The surface covered by this nanobody (VHH) lay on a Planomonospora toxin of the type II toxin-antitoxin RelE/ParE family. It comprised the edge of a β-strand and an adjoining, largely nonpolar helical face with charged residues at its margins. None of the binders described here was made or assayed, and all structures and binding effects are computed predictions.

Target sequence, possibly one domain of the protein: MARYTVFLDHEAALAASAMPDRVLKEIVSVLGTLAEDPYPGSDMLDPEGPQTERLVVGESVVMTLVINESAHEINVLGVIWTG

Starting binder sequence: EVQLVESGGGVVQPGGSLRLSCVASRITSSLDLMAWYRQTPGNQRDWLATILDGIFVIYADSVKGRFTVSRDNAKNTVYLQMNSLRPEDTALYYCRDLQDGYWGQGTLVTVSS

The predicted pose of the binder on its target:
């Protein structure tokens, strides 16, 4: 099964550029797992919204994702380092 | 101590292509978690892409469809293939070993007519 291709939106990429190495490692590790199947490891961003909009709460980060099923892509819209 | 050496930079016209290489010197890095960054004068280094375990790649949206990262295990090298280059891609390009925090010295890419 092919993994999803993962892209960081401009705002998310700016955030990633400024993060400590340990936080960036967590981001990459979490996204690597989600790239295999993004639904079990995430929550719907809005229970009344589309299933393809996801929220990921990690140990040090919170990420928002949009899944493009036709392109087999995950787009990371935001990354917040929670400390 | 690991040293990373980037190469492949040069002057290219808009729309052109370049392939950058990042090779680990004397001490073999695992290359399991490698990233590409670029920097223009007066600005911080911008993250472009990260390759995990040689197969999973995450890209900044700004390079989507234009840049591709790969690894050649036999050559202990990570590549950045850059296509459809634009003047705004002009920068000093760095590879980084995110596992151990090492940086390369950079290779200059200039996109100009």
């Amino acid at each position: 099964m092919a993994r999803y291709t993962v892209f960081l939106d401009h705002e998310a990429a700016l955030a990633a550029s400024a993060m400590p190495d340990r936080v960036l490692k967590e981001i990459v590790s979490v996204l690597g797992t989600l790239a295999e199947d993004p639904y079990p490891g995430s929550d719907m961003l809005d229970p009344e919204g589309p299933q393809t909009e996801r929220l990921v709460v990690g140990e040090s980060v919170v990420m928002t994702l949009v899944i493009n099923e036709s392109a087999h892509e995950i787009n990371v819209l935001g990354v917040i380092w929670t400390g | 101590e690991v040293q990373l050496v980037e190469s492949g930079g040069g002057v290219v016209q808009p729309g052109g292509s370049l392939r950058l290489s990042c090779v680990a010197s004397r001490i073999t890095s695992s290359l399991d978690l490698m990233a590409w960054y670029r920097q223009t004068p007066g600005n911080q280094r911008d993250w472009l892409a990260t390759i995990l375990d040689g197969i999973f790649v995450i890209y900044a949206d700004s390079v989507k469809g234009r840049f591709t990262v790969s690894r050649d295990n036999a050559k202990n090298t990570v590549y950045l293939q850059m296509n459809s280059l634009r003047p705004e891609d002009t920068a000093l390009y760095y590879c980084r070993d995110l596992q151990d925090g090492y940086w390369g010295q950079g290779t200059l890419v200039t996109v100009s007519s």

Residues were numbered sequentially along each chain, not by an antibody scheme. In the starting model, the binder's CDR2 paired with the target strand at Val6 and Leu8 and covered the helix around Val28, while CDR3 reached target Asp21, Leu24 and Lys25. Each variant was built on, and compared with, the best design so far, termed the incumbent.

The L52Y variant was predicted to bind the target far less avidly than the incumbent. Leu52 in CDR2 had rested against target Val28, whereas with tyrosine the complex could not be modelled reliably. The aromatic ring may have been too large to fit beside the helix.

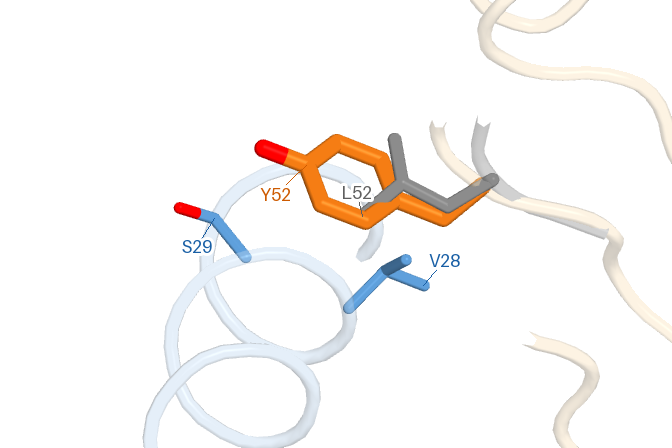
L52Y near target Val28 and Ser29, with the old side chain in gray, the new one in orange and target residues in blue. In every panel, a dashed line is a polar contact in that particular model; a bond that most other predictions lack is treated as absent in the text.

With L52G and F56N together, both in CDR2, the computed affinity was about the same as the incumbent's. Glycine gave up the contact with target Val28. Phe56 had covered target Val6, Leu31, Gly32 and Ala35, whereas asparagine lay against Arg3. The contacts did not explain why so much nonpolar surface could be surrendered, and the starting design remained the incumbent.

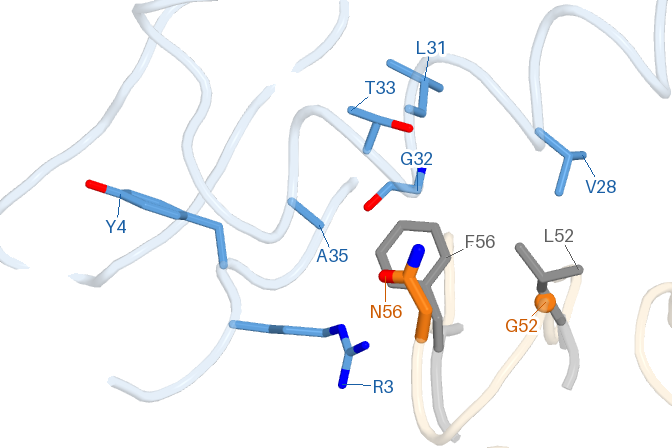
L52G and F56N with target Arg3, Val28, Leu31, Gly32 and Ala35.

When S29I was made, predicted binding was much better, and the variant became the incumbent. Neither serine nor isoleucine at this CDR1 position of the binder made a persistent contact with the target. An effect on the shape of the loop was possible, but the interface offered no direct explanation.

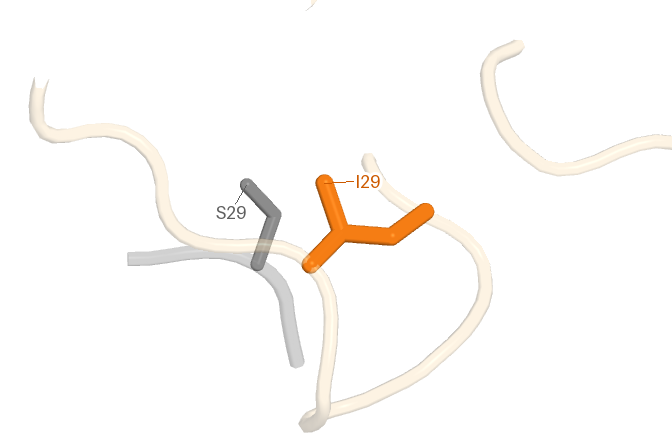
S29I, with no target residue near enough to be drawn.

Where Y59F and L98P were combined, modelled affinity fell steeply. Tyr59 in CDR2 had formed backbone hydrogen bonds with target Val6 and Leu8 and leaned on Phe7. Leu98 in CDR3 had touched target Leu24 and hydrogen-bonded through its backbone to Lys25. No dependable binding geometry emerged for the variant. Phenylalanine removed only a hydroxyl, while proline could have constrained CDR3, but their effects were not separated.

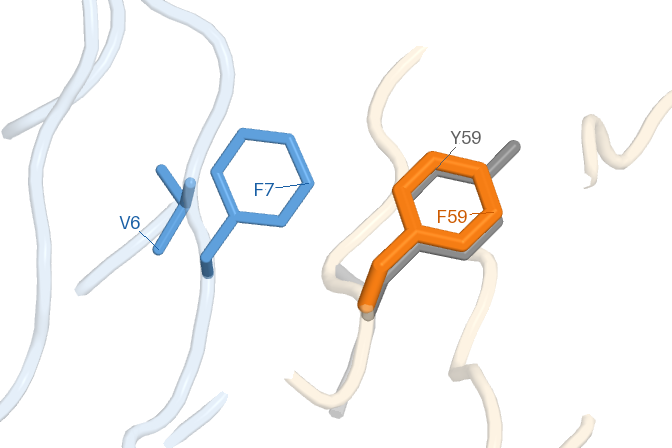
Y59F beside target Val6 and Phe7.

Applied to the incumbent, I55N with L98D strongly disfavored binding in the prediction. Ile55 in CDR2 had only grazed target Arg3, and the variant's position on the target was uncertain. Aspartate at 98 would have brought a negative charge close to target Leu24 and the acidic Asp21, a plausible liability, although I55N could also have contributed.

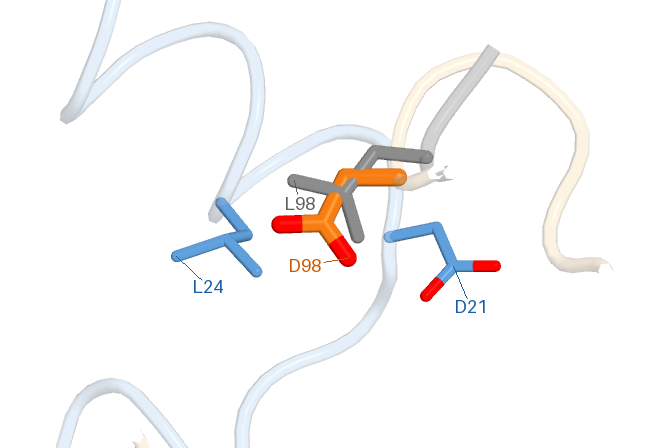
L98D near target Asp21 and Leu24.

Given Y59R and R96T, predicted binding dropped sharply. Arg96 in CDR3 had formed a salt bridge with target Asp21, which the short, neutral threonine could not reproduce. Arginine at 59 also placed a charge where tyrosine had met target Phe7. Either change might have been responsible, and no trustworthy model of the complex was obtained.

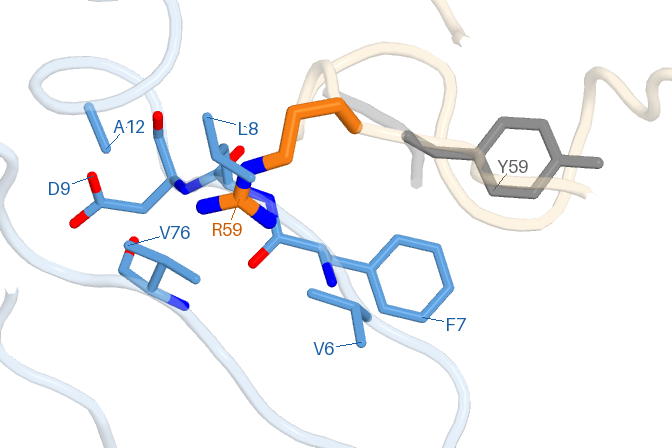
Y59R, with the variant laid onto the earlier design's pose, near target Val6, Phe7, Leu8 and Asp9.

The I58V variant was expected to bind more avidly than the incumbent, and replaced it. Ile58 in CDR2 had contacted target Val6, Val28 and Leu31. Valine retained Val6 and Leu31, while the binder's Phe56 now reached Val28. Removing one methylene group may have let the neighboring side chains settle more closely onto this nonpolar patch.

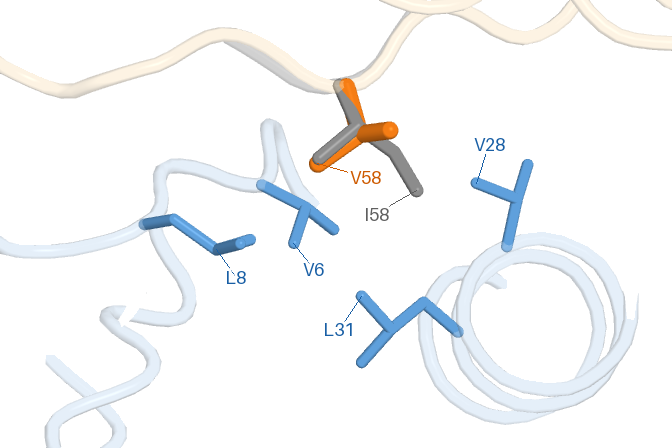
I58V among target Val6, Leu8, Val28 and Leu31.

For V57T, the modelled affinity appeared unchanged, and the substitution was not retained. Valine and threonine at this CDR2 position both made only glancing contact with target Val6. The two are similar in shape, and the added hydroxyl apparently mattered little so far from the main contacts.

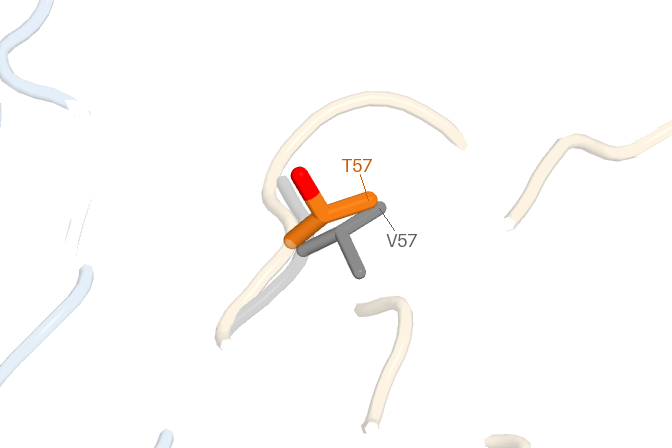
V57T, for which no target residue lay within drawing distance.

When L98G and Q99D were introduced into CDR3, binding was predicted to be better, and both were carried forward. Leu98 had by then rested on target Asp21 and Leu24, whereas glycine scarcely reached Asp21. The hydrogen bond from Gln99 to target Lys25 became a salt bridge from Asp99, and the binder's Leu52 gained contact with target Ser29. The charge pairing was an attractive explanation, though this variant alone could not establish it.

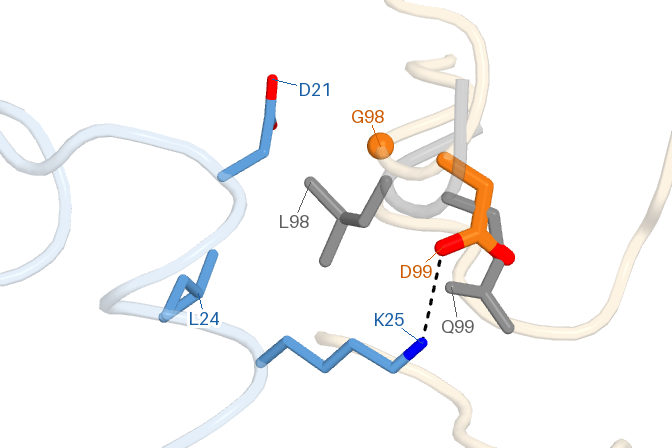
L98G and Q99D facing target Asp21, Leu24 and Lys25.

With F56W and G98N, computed affinity declined markedly. Phe56 had spanned target Val6, Val28, Leu31, Gly32 and Ala35, while Gly98 had lain at the fringe of Asp21. The variant could not be placed on the target with confidence. The larger indole may have crowded the helix, but an effect of asparagine on CDR3 could not be excluded.

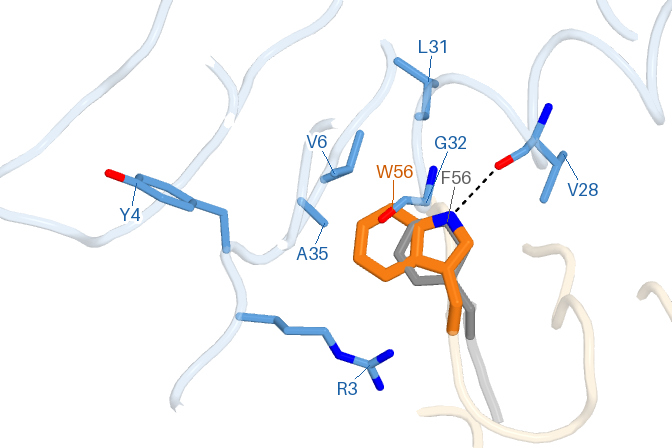
F56W with target Val6, Val28, Leu31, Gly32 and Ala35.

Added to the incumbent, L33W and F56D were predicted to impair binding severely. Leu33 in CDR1 had contacted target Lys25, and tryptophan extended this to Leu24. Asp56 formed a salt bridge with target Arg3 but abandoned the nonpolar patch, and the binder's Val58 lost a contact with target Val28 that it had regained in the incumbent. The new interactions apparently failed to offset the added bulk at 33, the charge at 56, or both.

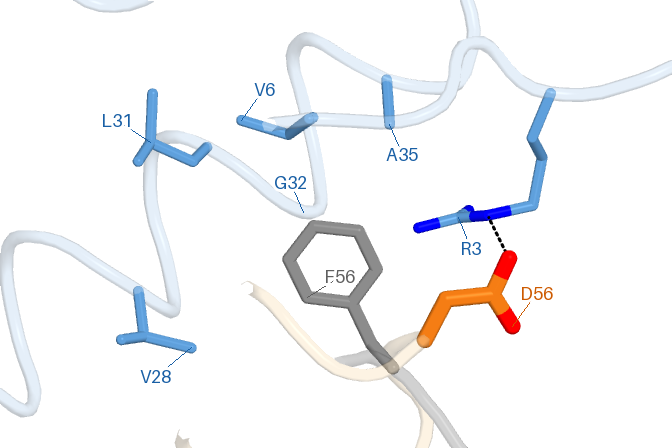
F56D with target Arg3, Val6, Val28, Leu31 and Ala35.

Given G98L, modelled binding stayed level, and Gly98 was kept. The restored leucine touched target Asp21, Leu24 and Lys25, and the binder's Arg96 lay more closely against Asp21. However, binder Leu52 and Val58 lost their contacts with target Ser29 and Val28, respectively. Because leucine and glycine performed alike alongside Asp99, the earlier gain from the CDR3 pair was probably due to Q99D.

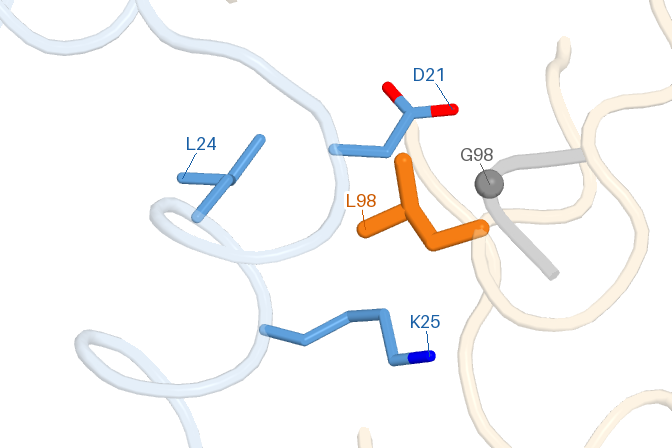
G98L beside target Asp21, Leu24 and Lys25.

The variant carrying F56I and G98K was likely, by prediction, to bind far less avidly than the incumbent. Its binding mode was left unresolved. Isoleucine replaced the flat ring over target Leu31 and Gly32 with a branched side chain, and lysine added a positive charge near target Lys25 as well as Asp21. Poor fit and repulsion were both conceivable, but neither was isolated.

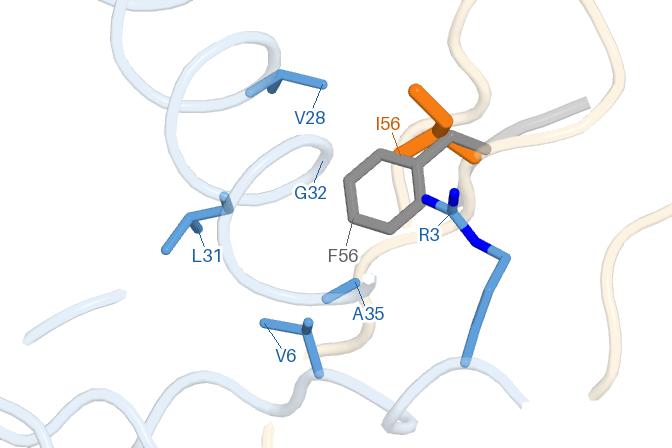
F56I with target Val6, Val28, Leu31, Gly32 and Ala35.

The predicted affinity of the L33K variant was much lower than that of the incumbent. Leu33 had lain against target Lys25, and with lysine no convincing complex was found. A nonpolar side chain can shelter the aliphatic stem of a lysine, whereas a second positive charge would probably have repelled it.

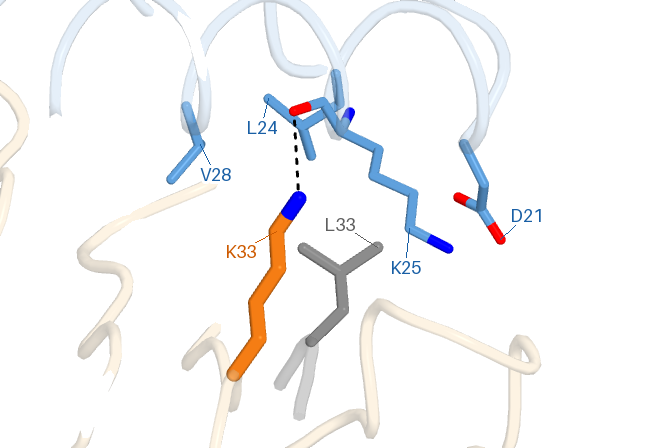
L33K near target Asp21, Leu24, Lys25 and Val28.

When L33E and R96V were made, computed binding was far poorer. Glu33 established a salt bridge with target Lys25, but Val96 only brushed Asp21, forfeiting the salt bridge made by arginine. The framework residue Trp47 also lost contact with target Ala16. The new ion pair, with a lysine that the binder's Asp99 already engaged, evidently did not compensate, although the cost could not be assigned to one substitution.

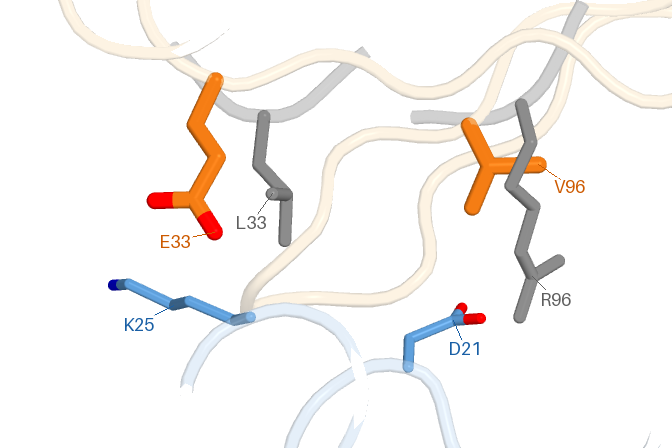
L33E and R96V with target Asp21 and Lys25.

Where L52V was made, predicted affinity fell substantially. Leu52 had reached target Val28 and Ser29, while valine kept only Val28. That small loss hardly accounted for the result, since glycine had been tolerated here in combination with F56N. Branching close to the backbone may instead have disturbed CDR2.

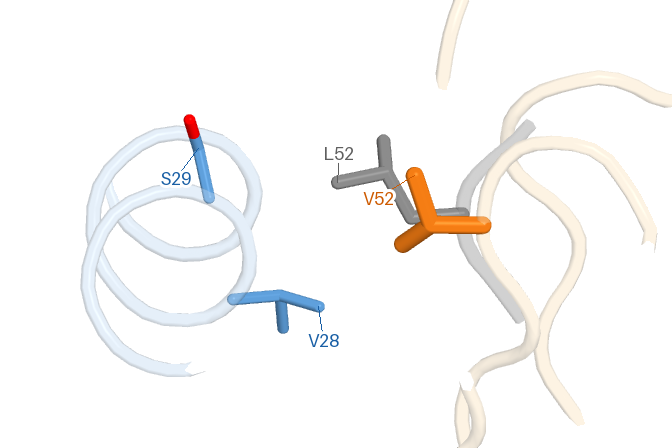
L52V beside target Val28 and Ser29.

Applied together, L52D and Y59L favored binding in the model, and this variant became the incumbent. Asp52 lost target Ser29 and kept only marginal contact with Val28, which the binder's Leu33 now touched again. Leu59 preserved both the backbone hydrogen bonds to target Val6 and Leu8 and the contact with Phe7, so an aromatic ring was not required for these interactions. Which substitution supplied the gain remained unknown.

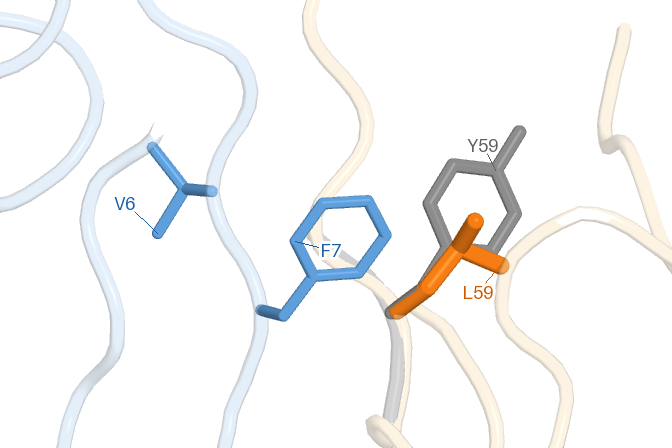
Y59L alongside target Val6 and Phe7.

Given D99Y, predicted binding dropped, and Asp99 was retained. The aspartate had formed a salt bridge with target Lys25, whereas tyrosine found no lasting contact with the target. This single substitution supported the inference that a negative charge at this CDR3 position was useful.

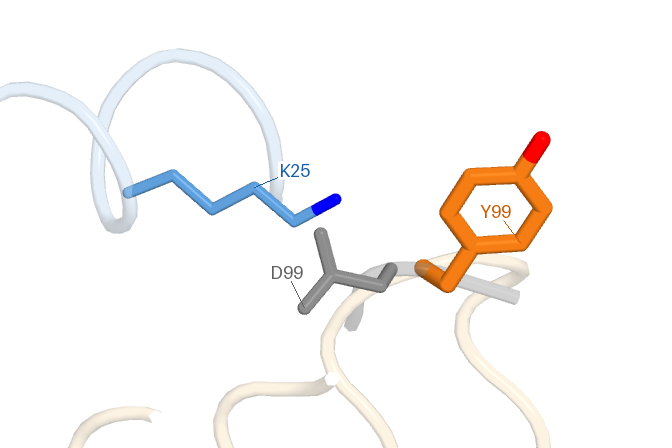
D99Y near target Lys25.

The L33I variant was expected to bind about as well as the incumbent, and was not adopted. Leu33 had contacted target Lys25 and Val28, while isoleucine kept Lys25 alone. Similar size and nonpolar character seemed to matter more here than the exact branching.

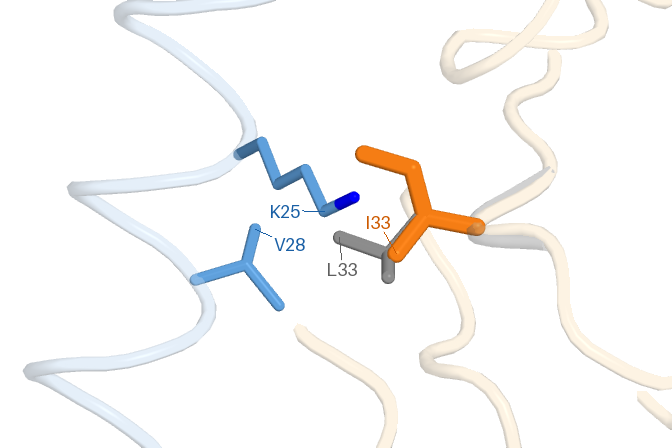
L33I with target Lys25 and Val28.

The best design overall carried S29I, L52D, I58V, Y59L, L98G and Q99D. It was predicted to bind far better than the starting nanobody, and its interface was modelled with confidence.

Final binder sequence: EVQLVESGGGVVQPGGSLRLSCVASRITISLDLMAWYRQTPGNQRDWLATIDDGIFVVLADSVKGRFTVSRDNAKNTVYLQMNSLRPEDTALYYCRDGDDGYWGQGTLVTVSS

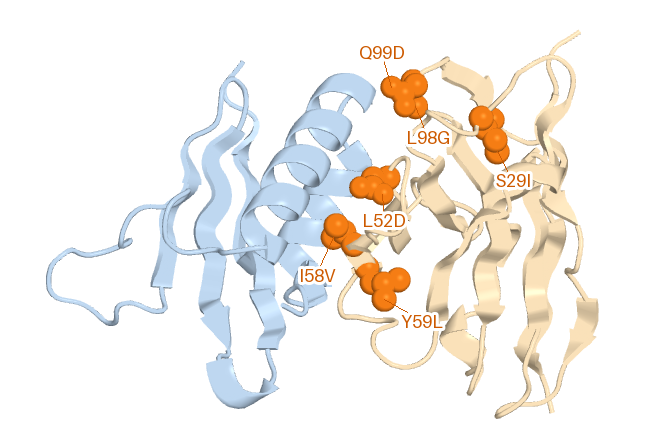
The whole final complex, with the target in pale blue, the binder in pale orange and side chains that differ from the start as orange spheres.

Taken together, the predictions favored a binder that paired its backbone with the target strand and covered the adjacent helix with compact nonpolar side chains. Binder Leu59 and Asp61 supplied the backbone bonds to target Val6 and Leu8, although Asp61 sat close to the like-charged target Asp9. Val58, preferred to isoleucine, joined Phe56 over target Val6, Val28 and Leu31, with Thr50 also on Val28. Framework Trp47 covered target Leu8, Ala13, Ala16 and Ser17, and Lys64 met target Phe7 and Glu73, but neither was varied. At the charged margin, the models favored Asp99 opposite target Lys25, leucine or isoleucine at 33 and, on evidence from paired substitutions only, Arg96 opposite target Asp21. Ile29 in the binder was strongly favored despite making no steady contact.

The predictions argued against lysine at binder position 33, tyrosine or valine at 52, and tyrosine at 99. Position 98 accepted glycine or leucine, while proline, aspartate, asparagine and lysine appeared there only in pairs predicted to bind poorly. The same caution applied to tryptophan, isoleucine and aspartate at 56, where asparagine was tolerated alongside Gly52. New salt bridges were not favored in variants that gave up established contacts to form them.